Tuning a minibinder against a TolC family protein

The starting design is a helical minibinder of 93 residues. Its target is a TolC family protein from an Acidobacteriota bacterium, possibly just one domain of it.

Target sequence: MAGLRNEISLKESVATLEILNAKDEHSKPLYSNETARNAAINLALAANPEYQELDRKLAAIEMERAQGYAALERLRGEFKLYLLDRQQALAMVRDSVLA

Starting design: SGEIPERTEQMLKGVRILRRAAREDGQPPSVQRANARAYDVLERVLRLLRRDPEAHGEAIRILERYLAEDGNLPVHRAAAENLIALNRRALAS

The binder's first helix lays M11, V15, I17 and L18 against a mostly nonpolar target surface that includes A36, A39, A40, L43, A46 and A47. On one side, binder D25, Q27 and S30 hydrogen-bond to a target loop running from D24 to S32. On the other, the binder's fourth helix meets target A47 and P49. Nothing here is measured: every structure and every effect on binding comes from a model. Each candidate is built on the working design, the best so far, and compared with it.

1. The first candidate combines M11I and Q27H. Binder M11 rests on target L43, A46 and A47, while Q27 hydrogen-bonds to the backbone of target L30. The sequence containing both edits is predicted to bind far more loosely, and no dependable bound arrangement emerges. Isoleucine branches close to the backbone and may fit poorly where flexible methionine lay, but the two edits cannot be judged separately here. The starting design stays.

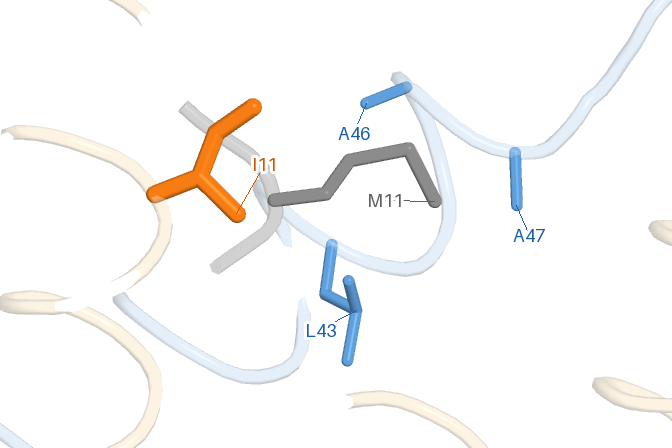
M11I overlaid on the earlier pose beside target L43, A46 and A47, with the old side chain gray, the new one orange and target residues blue. The close-ups each come from a single predicted structure, whose polar contacts are dashed; the text follows the consensus of the predictions, so the two can differ.

2. Next come L18H and L73M. Binder L18 nestles among target Y31, A36, A39 and A40, and L73 lies against target D24 and L30. Applied to this binder, the pair is predicted to be severely detrimental, leaving the placement of the complex uncertain. Polar histidine in a greasy hollow is a plausible cause, though L73M may contribute. Both are dropped.

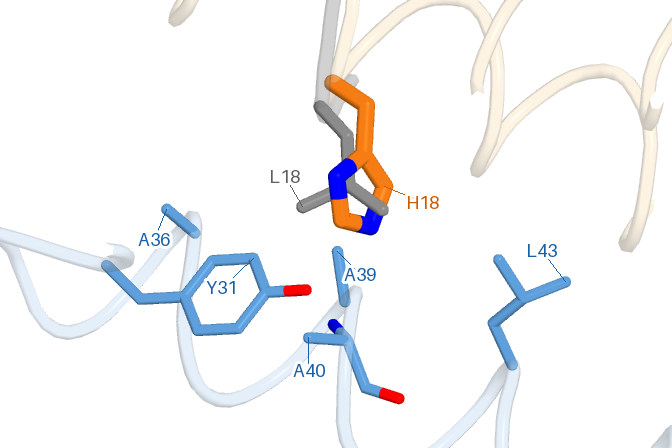
L18H overlaid on the earlier pose, among target Y31, A36, A39, A40 and L43.

3. G14F and I17W alter the first helix, where G14 grazes target A39 and I17 leans on it. Were the binder to take on both, the expected result would be a large loss of binding. The model cannot settle on a complex. Two big aromatic rings probably need more room than these closely spaced helices allow, and neither is kept.

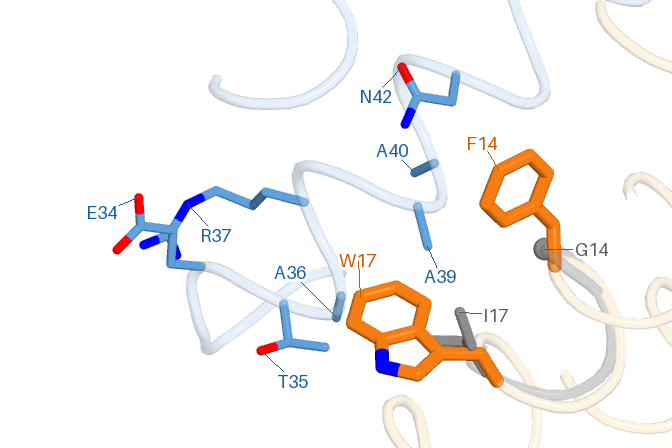
G14F and I17W overlaid on the earlier pose, near target T35, A36, A39 and N42.

4. N35F changes a second-helix residue that only brushes target L30. The sequence containing it is predicted to bind much more loosely, with no trustworthy docking. So faint a contact does not explain the loss, though a bulky, rigid ring might crowd the target loop or the binder's own helices. N35 stays.

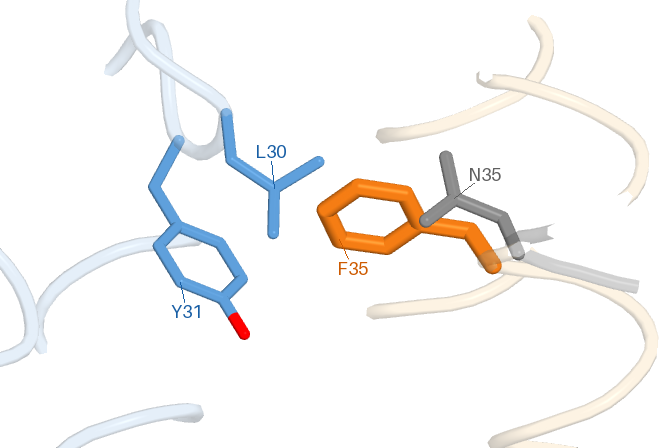
N35F overlaid on the earlier pose, next to target L30 and Y31.

5. G14A adds a methyl group where the binder's glycine scarcely reaches target A39. The edit is predicted to be strongly beneficial. A14 sits against target A39 and L43, although binder L83 loses its hold on target A47. The methyl likely fills a small gap without pushing the helices apart, and alanine also favors a helix more than glycine does. G14A enters the working design.

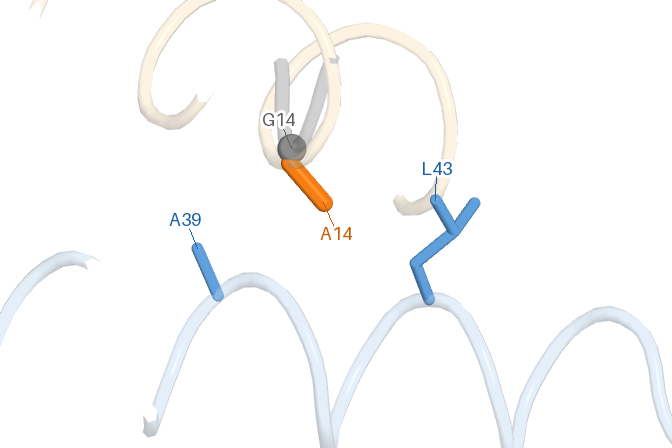
G14A beside target A39 and L43.

6. This candidate pairs Q27H with N82G. Binder Q27 bonds to the backbone of target L30, and N82 lies on target A47. With both, the expected result is a clear improvement in binding. H27 keeps the backbone bond, adds a hydrogen bond to target D24 and rests against D24, K28 and L30. G82 only skims target A47 and P49. Elsewhere, binder I17 gains target T35 and A85 gains P49, while A14 loses L43.

Histidine's flat, polar ring seems suited to the loop, and glycine may let the fourth helix settle closer, but the credit is shared. Both edits are carried forward. Their success also shifts suspicion for candidate 1 toward M11I, albeit on a different background.

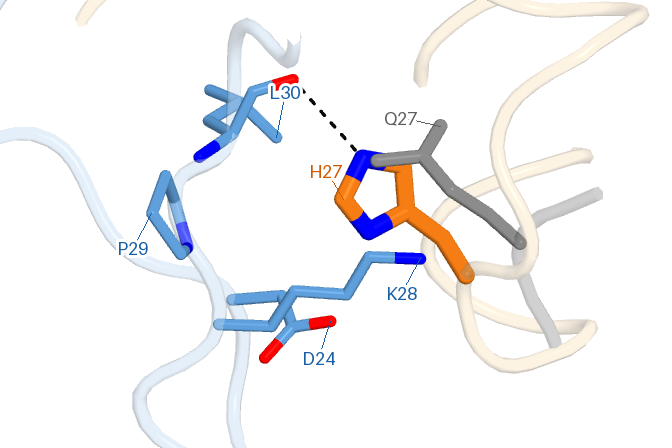
Q27H with target D24, K28, P29 and L30.

7. R7F and R89P replace two arginines. Binder R7 touches target A46 and Q52 and hydrogen-bonds to Q52, while R89 lies on target P49 and bonds to its backbone. This sequence is predicted to bind far more loosely, and no reliable complex forms in the model. Neither new side chain can make those bonds, and proline may also disrupt the fourth helix. Both are discarded.

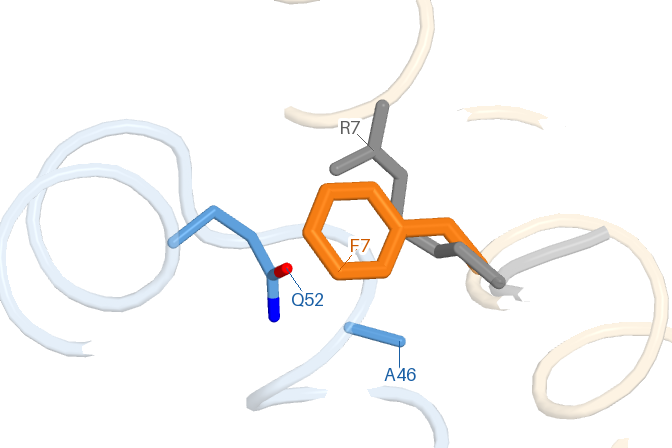
R7F overlaid on the earlier pose, beside target A46 and Q52.

8. D52N alters a binder loop residue with no lasting target contact, and R89Q replaces the arginine bonded to target P49. Together they are predicted to be neutral. N52 stays clear of the target, Q89 merely grazes P49, and binder M11 loses target A47. The arginine's bond appears dispensable. The working design is unchanged.

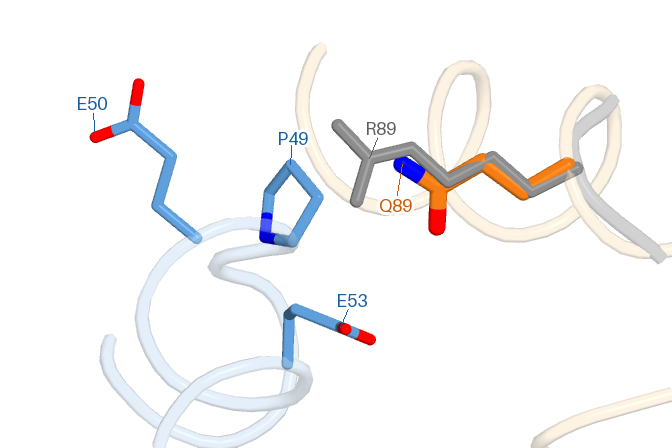
R89Q near target P49, E50 and E53.

9. R89Q now comes with N35Q. Binder R89 holds target P49, whereas N35 has no steady partner in the working design. Were the binder to take on both, the model expects little change in binding. Q35 brushes target L30 and Q89 brushes P49, contacts probably too light to matter. Neither is adopted.

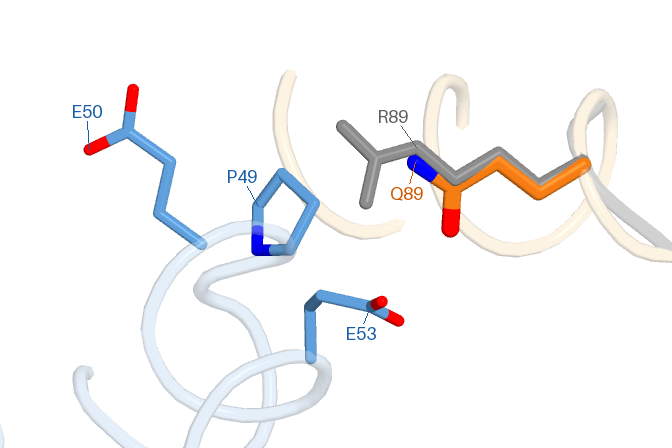
R89Q with target P49, E50 and E53.

10. I4T and K13G change first-helix residues that make no sustained target contact. The sequence containing them is predicted to bind about as tightly as before. Neither new residue engages the target, which may explain the indifference, although binder M11 slips off target A47. The pair is set aside.

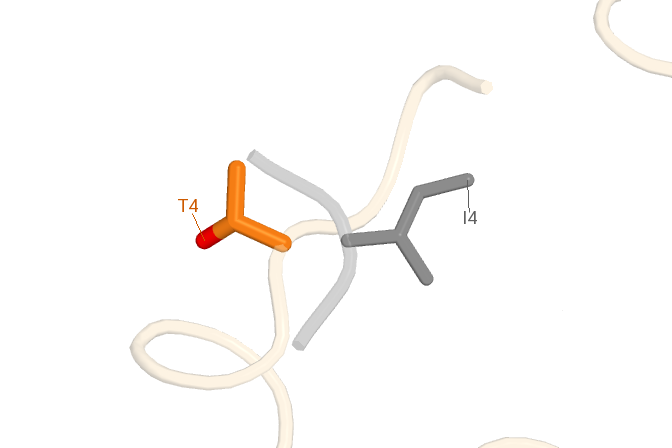
I4T, with no target residue close enough to draw.

11. R89Q is applied alone, replacing the side chain that lies on target P49 and bonds to its backbone. It is predicted to be neutral. Q89 retains only a glancing contact, so neither that bond nor the positive charge seems necessary at this edge. R89 stays.

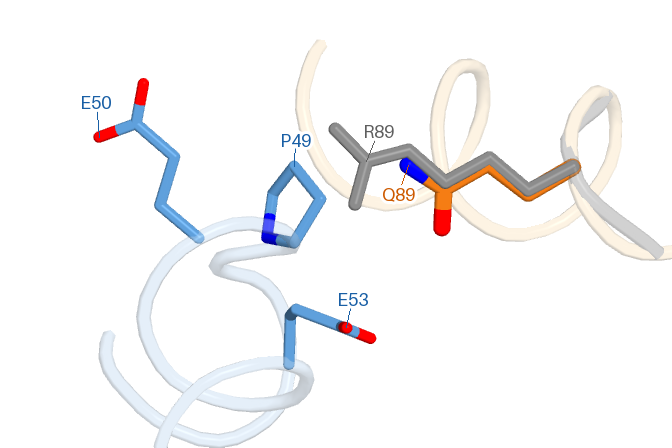
R89Q facing target P49, E50 and E53.

12. E6R and N35Q both replace binder residues lacking a steady target contact. With them, the expected result is essentially no change in binding. R6 finds no partner, so the charge reversal likely goes unnoticed, and Q35 just reaches target L30. Neither is retained.

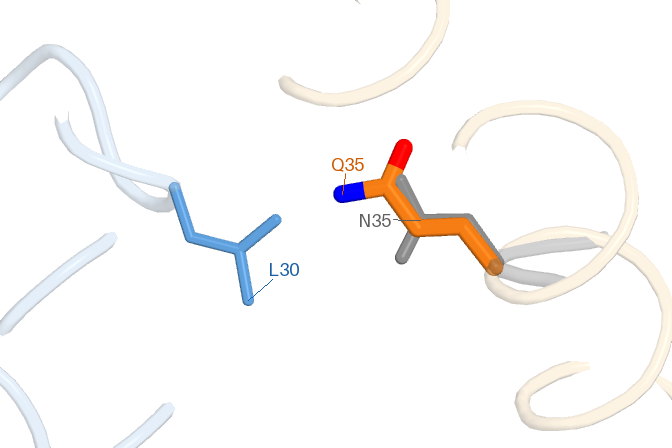
N35Q beside target L30.

13. M11A shortens the side chain covering target L43, A46 and A47, and E54G alters a binder loop residue away from the interface. This sequence is predicted to bind with roughly unchanged tightness. A11 only skims target L43 and A46, and G54 makes no lasting contact. Methionine's broad contact may contribute less than it appears to. The working design stands.

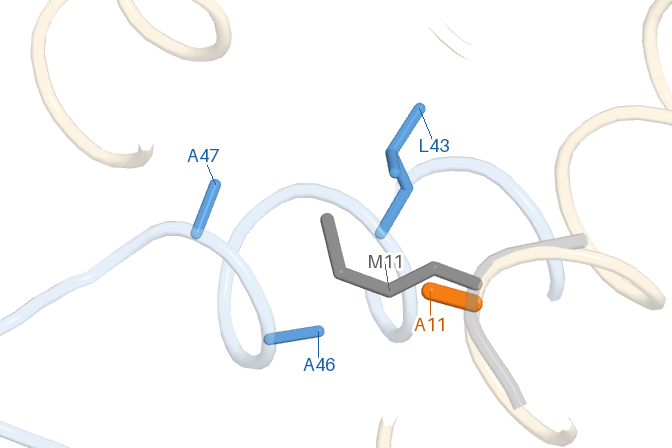
M11A opposite target L43, A46 and A47.

14. N35Q alone lengthens a binder side chain that has no regular target partner. It is predicted to be neutral, with Q35 lightly touching target L30. A flexible polar residue seems tolerable where phenylalanine, in the starting design, was not. N35 remains.

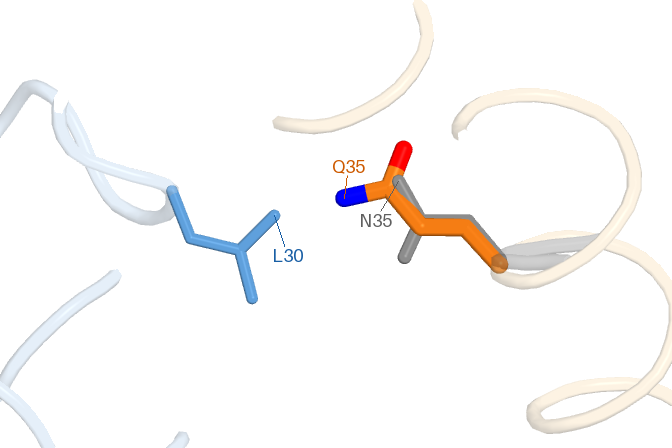
N35Q next to target L30.

15. E3V and Q10M lie early in the first helix, where E3 grazes target R56 and Q10 has no steady contact. Were the binder to take on both, predicted binding would hardly change. V3 loses touch with the target, M10 settles against target N42, and binder M11 loses target A47. These small shifts may cancel or simply matter little. Both edits are left out.

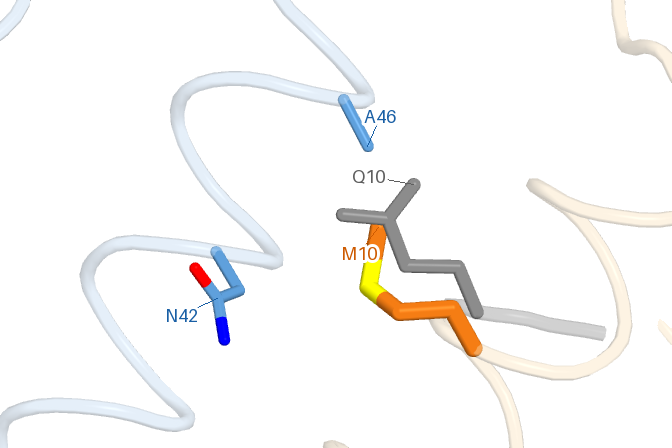
Q10M near target N42 and A46.

16. P28K and R89G come next. Binder P28 rests on target E25 and H26, and R89 on target P49. The sequence containing both is predicted to bind far more loosely, with no credible placement on the target. Lysine may fit this tight loop contact badly, or glycine may loosen the end of the fourth helix. The pair cannot tell us which, and it is dropped.

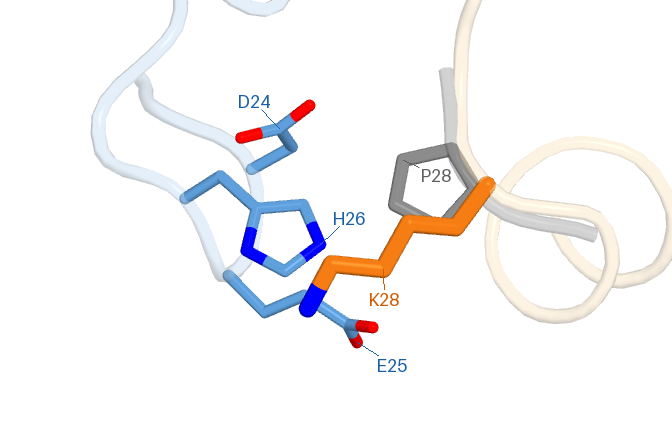
P28K overlaid on the earlier pose, beside target D24, E25 and H26.

17. I17Q is paired with P28S. Binder I17 lies on target T35 and A39, and P28 on target E25 and H26. The combination is predicted to be neutral. Q17 keeps A39, and S28 hydrogen-bonds to target E25 while binder S30 gives up its own bond there. One bond apparently substitutes for another, and proline is evidently not essential. Neither edit is kept.

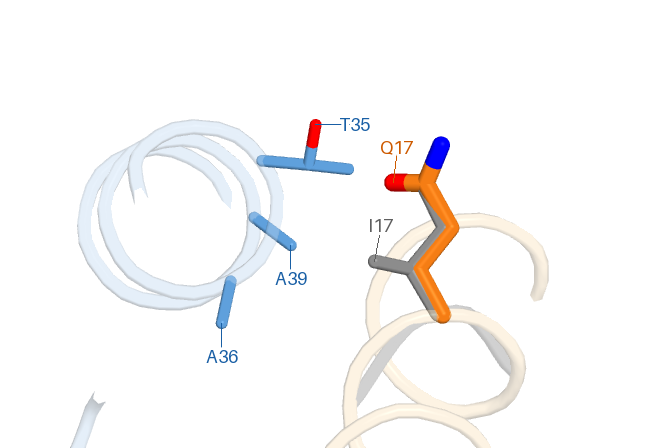
I17Q beside target T35, A36 and A39.

18. V31T and Y39L change the second helix, where V31 leans on target D24 and Y39 faintly touches target Y31. The expected result is no appreciable change in binding. T31 still meets D24, probably because threonine resembles valine in shape. L39 makes no steady contact, and binder R7 no longer lies against target Q52. The working design stays.

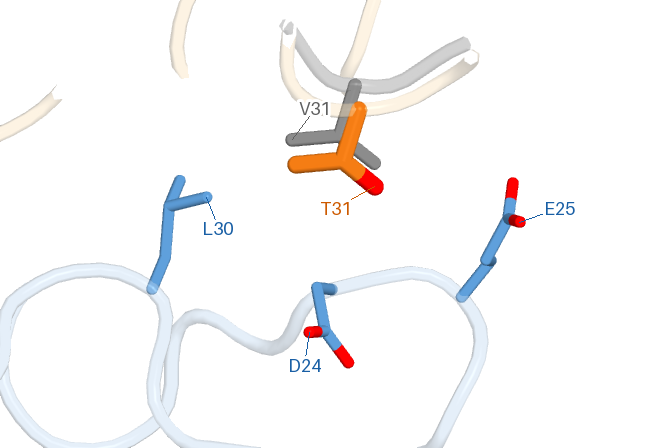
V31T with target D24, E25 and L30.

19. M11A alone trims the methionine lying across target L43, A46 and A47. The sequence containing it is predicted to bind about as tightly. A11 just grazes L43 and A46, while binder R7 leaves target A46 and forms a salt bridge with target D55. That bridge might compensate, but candidate 13 was neutral without it, so a small residue probably suffices here. M11 is retained.

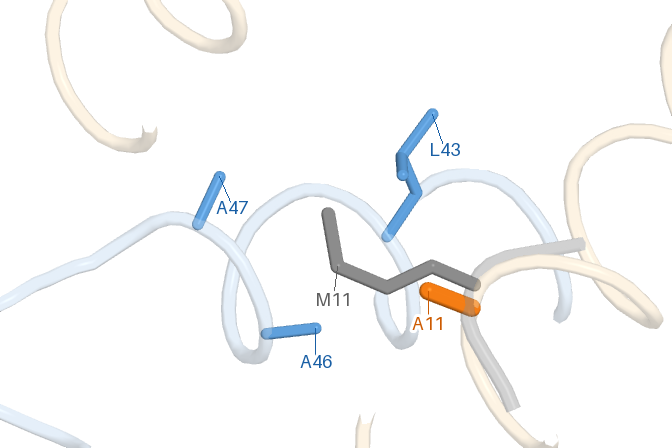
M11A facing target L43, A46 and A47.

The best design overall is candidate 6, which carries G14A, Q27H and N82G. It is predicted to bind far better than the start, with a well-defined modelled interface.

Final design: SGEIPERTEQMLKAVRILRRAAREDGHPPSVQRANARAYDVLERVLRLLRRDPEAHGEAIRILERYLAEDGNLPVHRAAAEGLIALNRRALAS

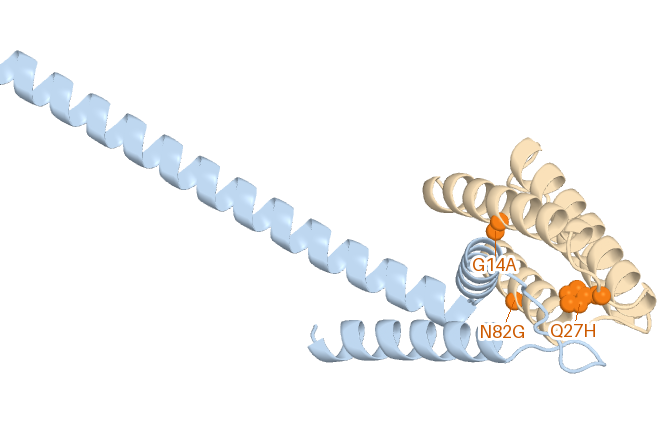
The whole final complex, with the target pale blue, the binder pale orange and side chains that differ from the start as orange spheres.

The predictions favor a close, nonpolar fit between the binder's first helix and the target's alanine-rich surface. Alanine at binder position 14, against target A39, is the only gain traced to a single edit. V15 covers target L43, and L18 fills the hollow by target Y31, A36, A39 and A40. At the target loop, the predictions favor side chains that can hydrogen-bond: H27 to target D24 and L30, D25 to target S32, and S30 to target E25. H27 earns its place jointly with G82, near which binder L83, A85 and L86 cover target A47 and P49. Binder R7 bonds to target Q52.

There is latitude for alanine at binder position 11, glutamine at 17, 35 or 89, serine at 28 and threonine at 31, though none brings a predicted gain. The clearest thing to avoid is phenylalanine at 35. Aromatic rings at 14 and 17, histidine at 18, methionine at 73, isoleucine at 11, phenylalanine at 7, lysine at 28, and proline or glycine at 89 also deserve caution, although their predicted losses all come from paired edits.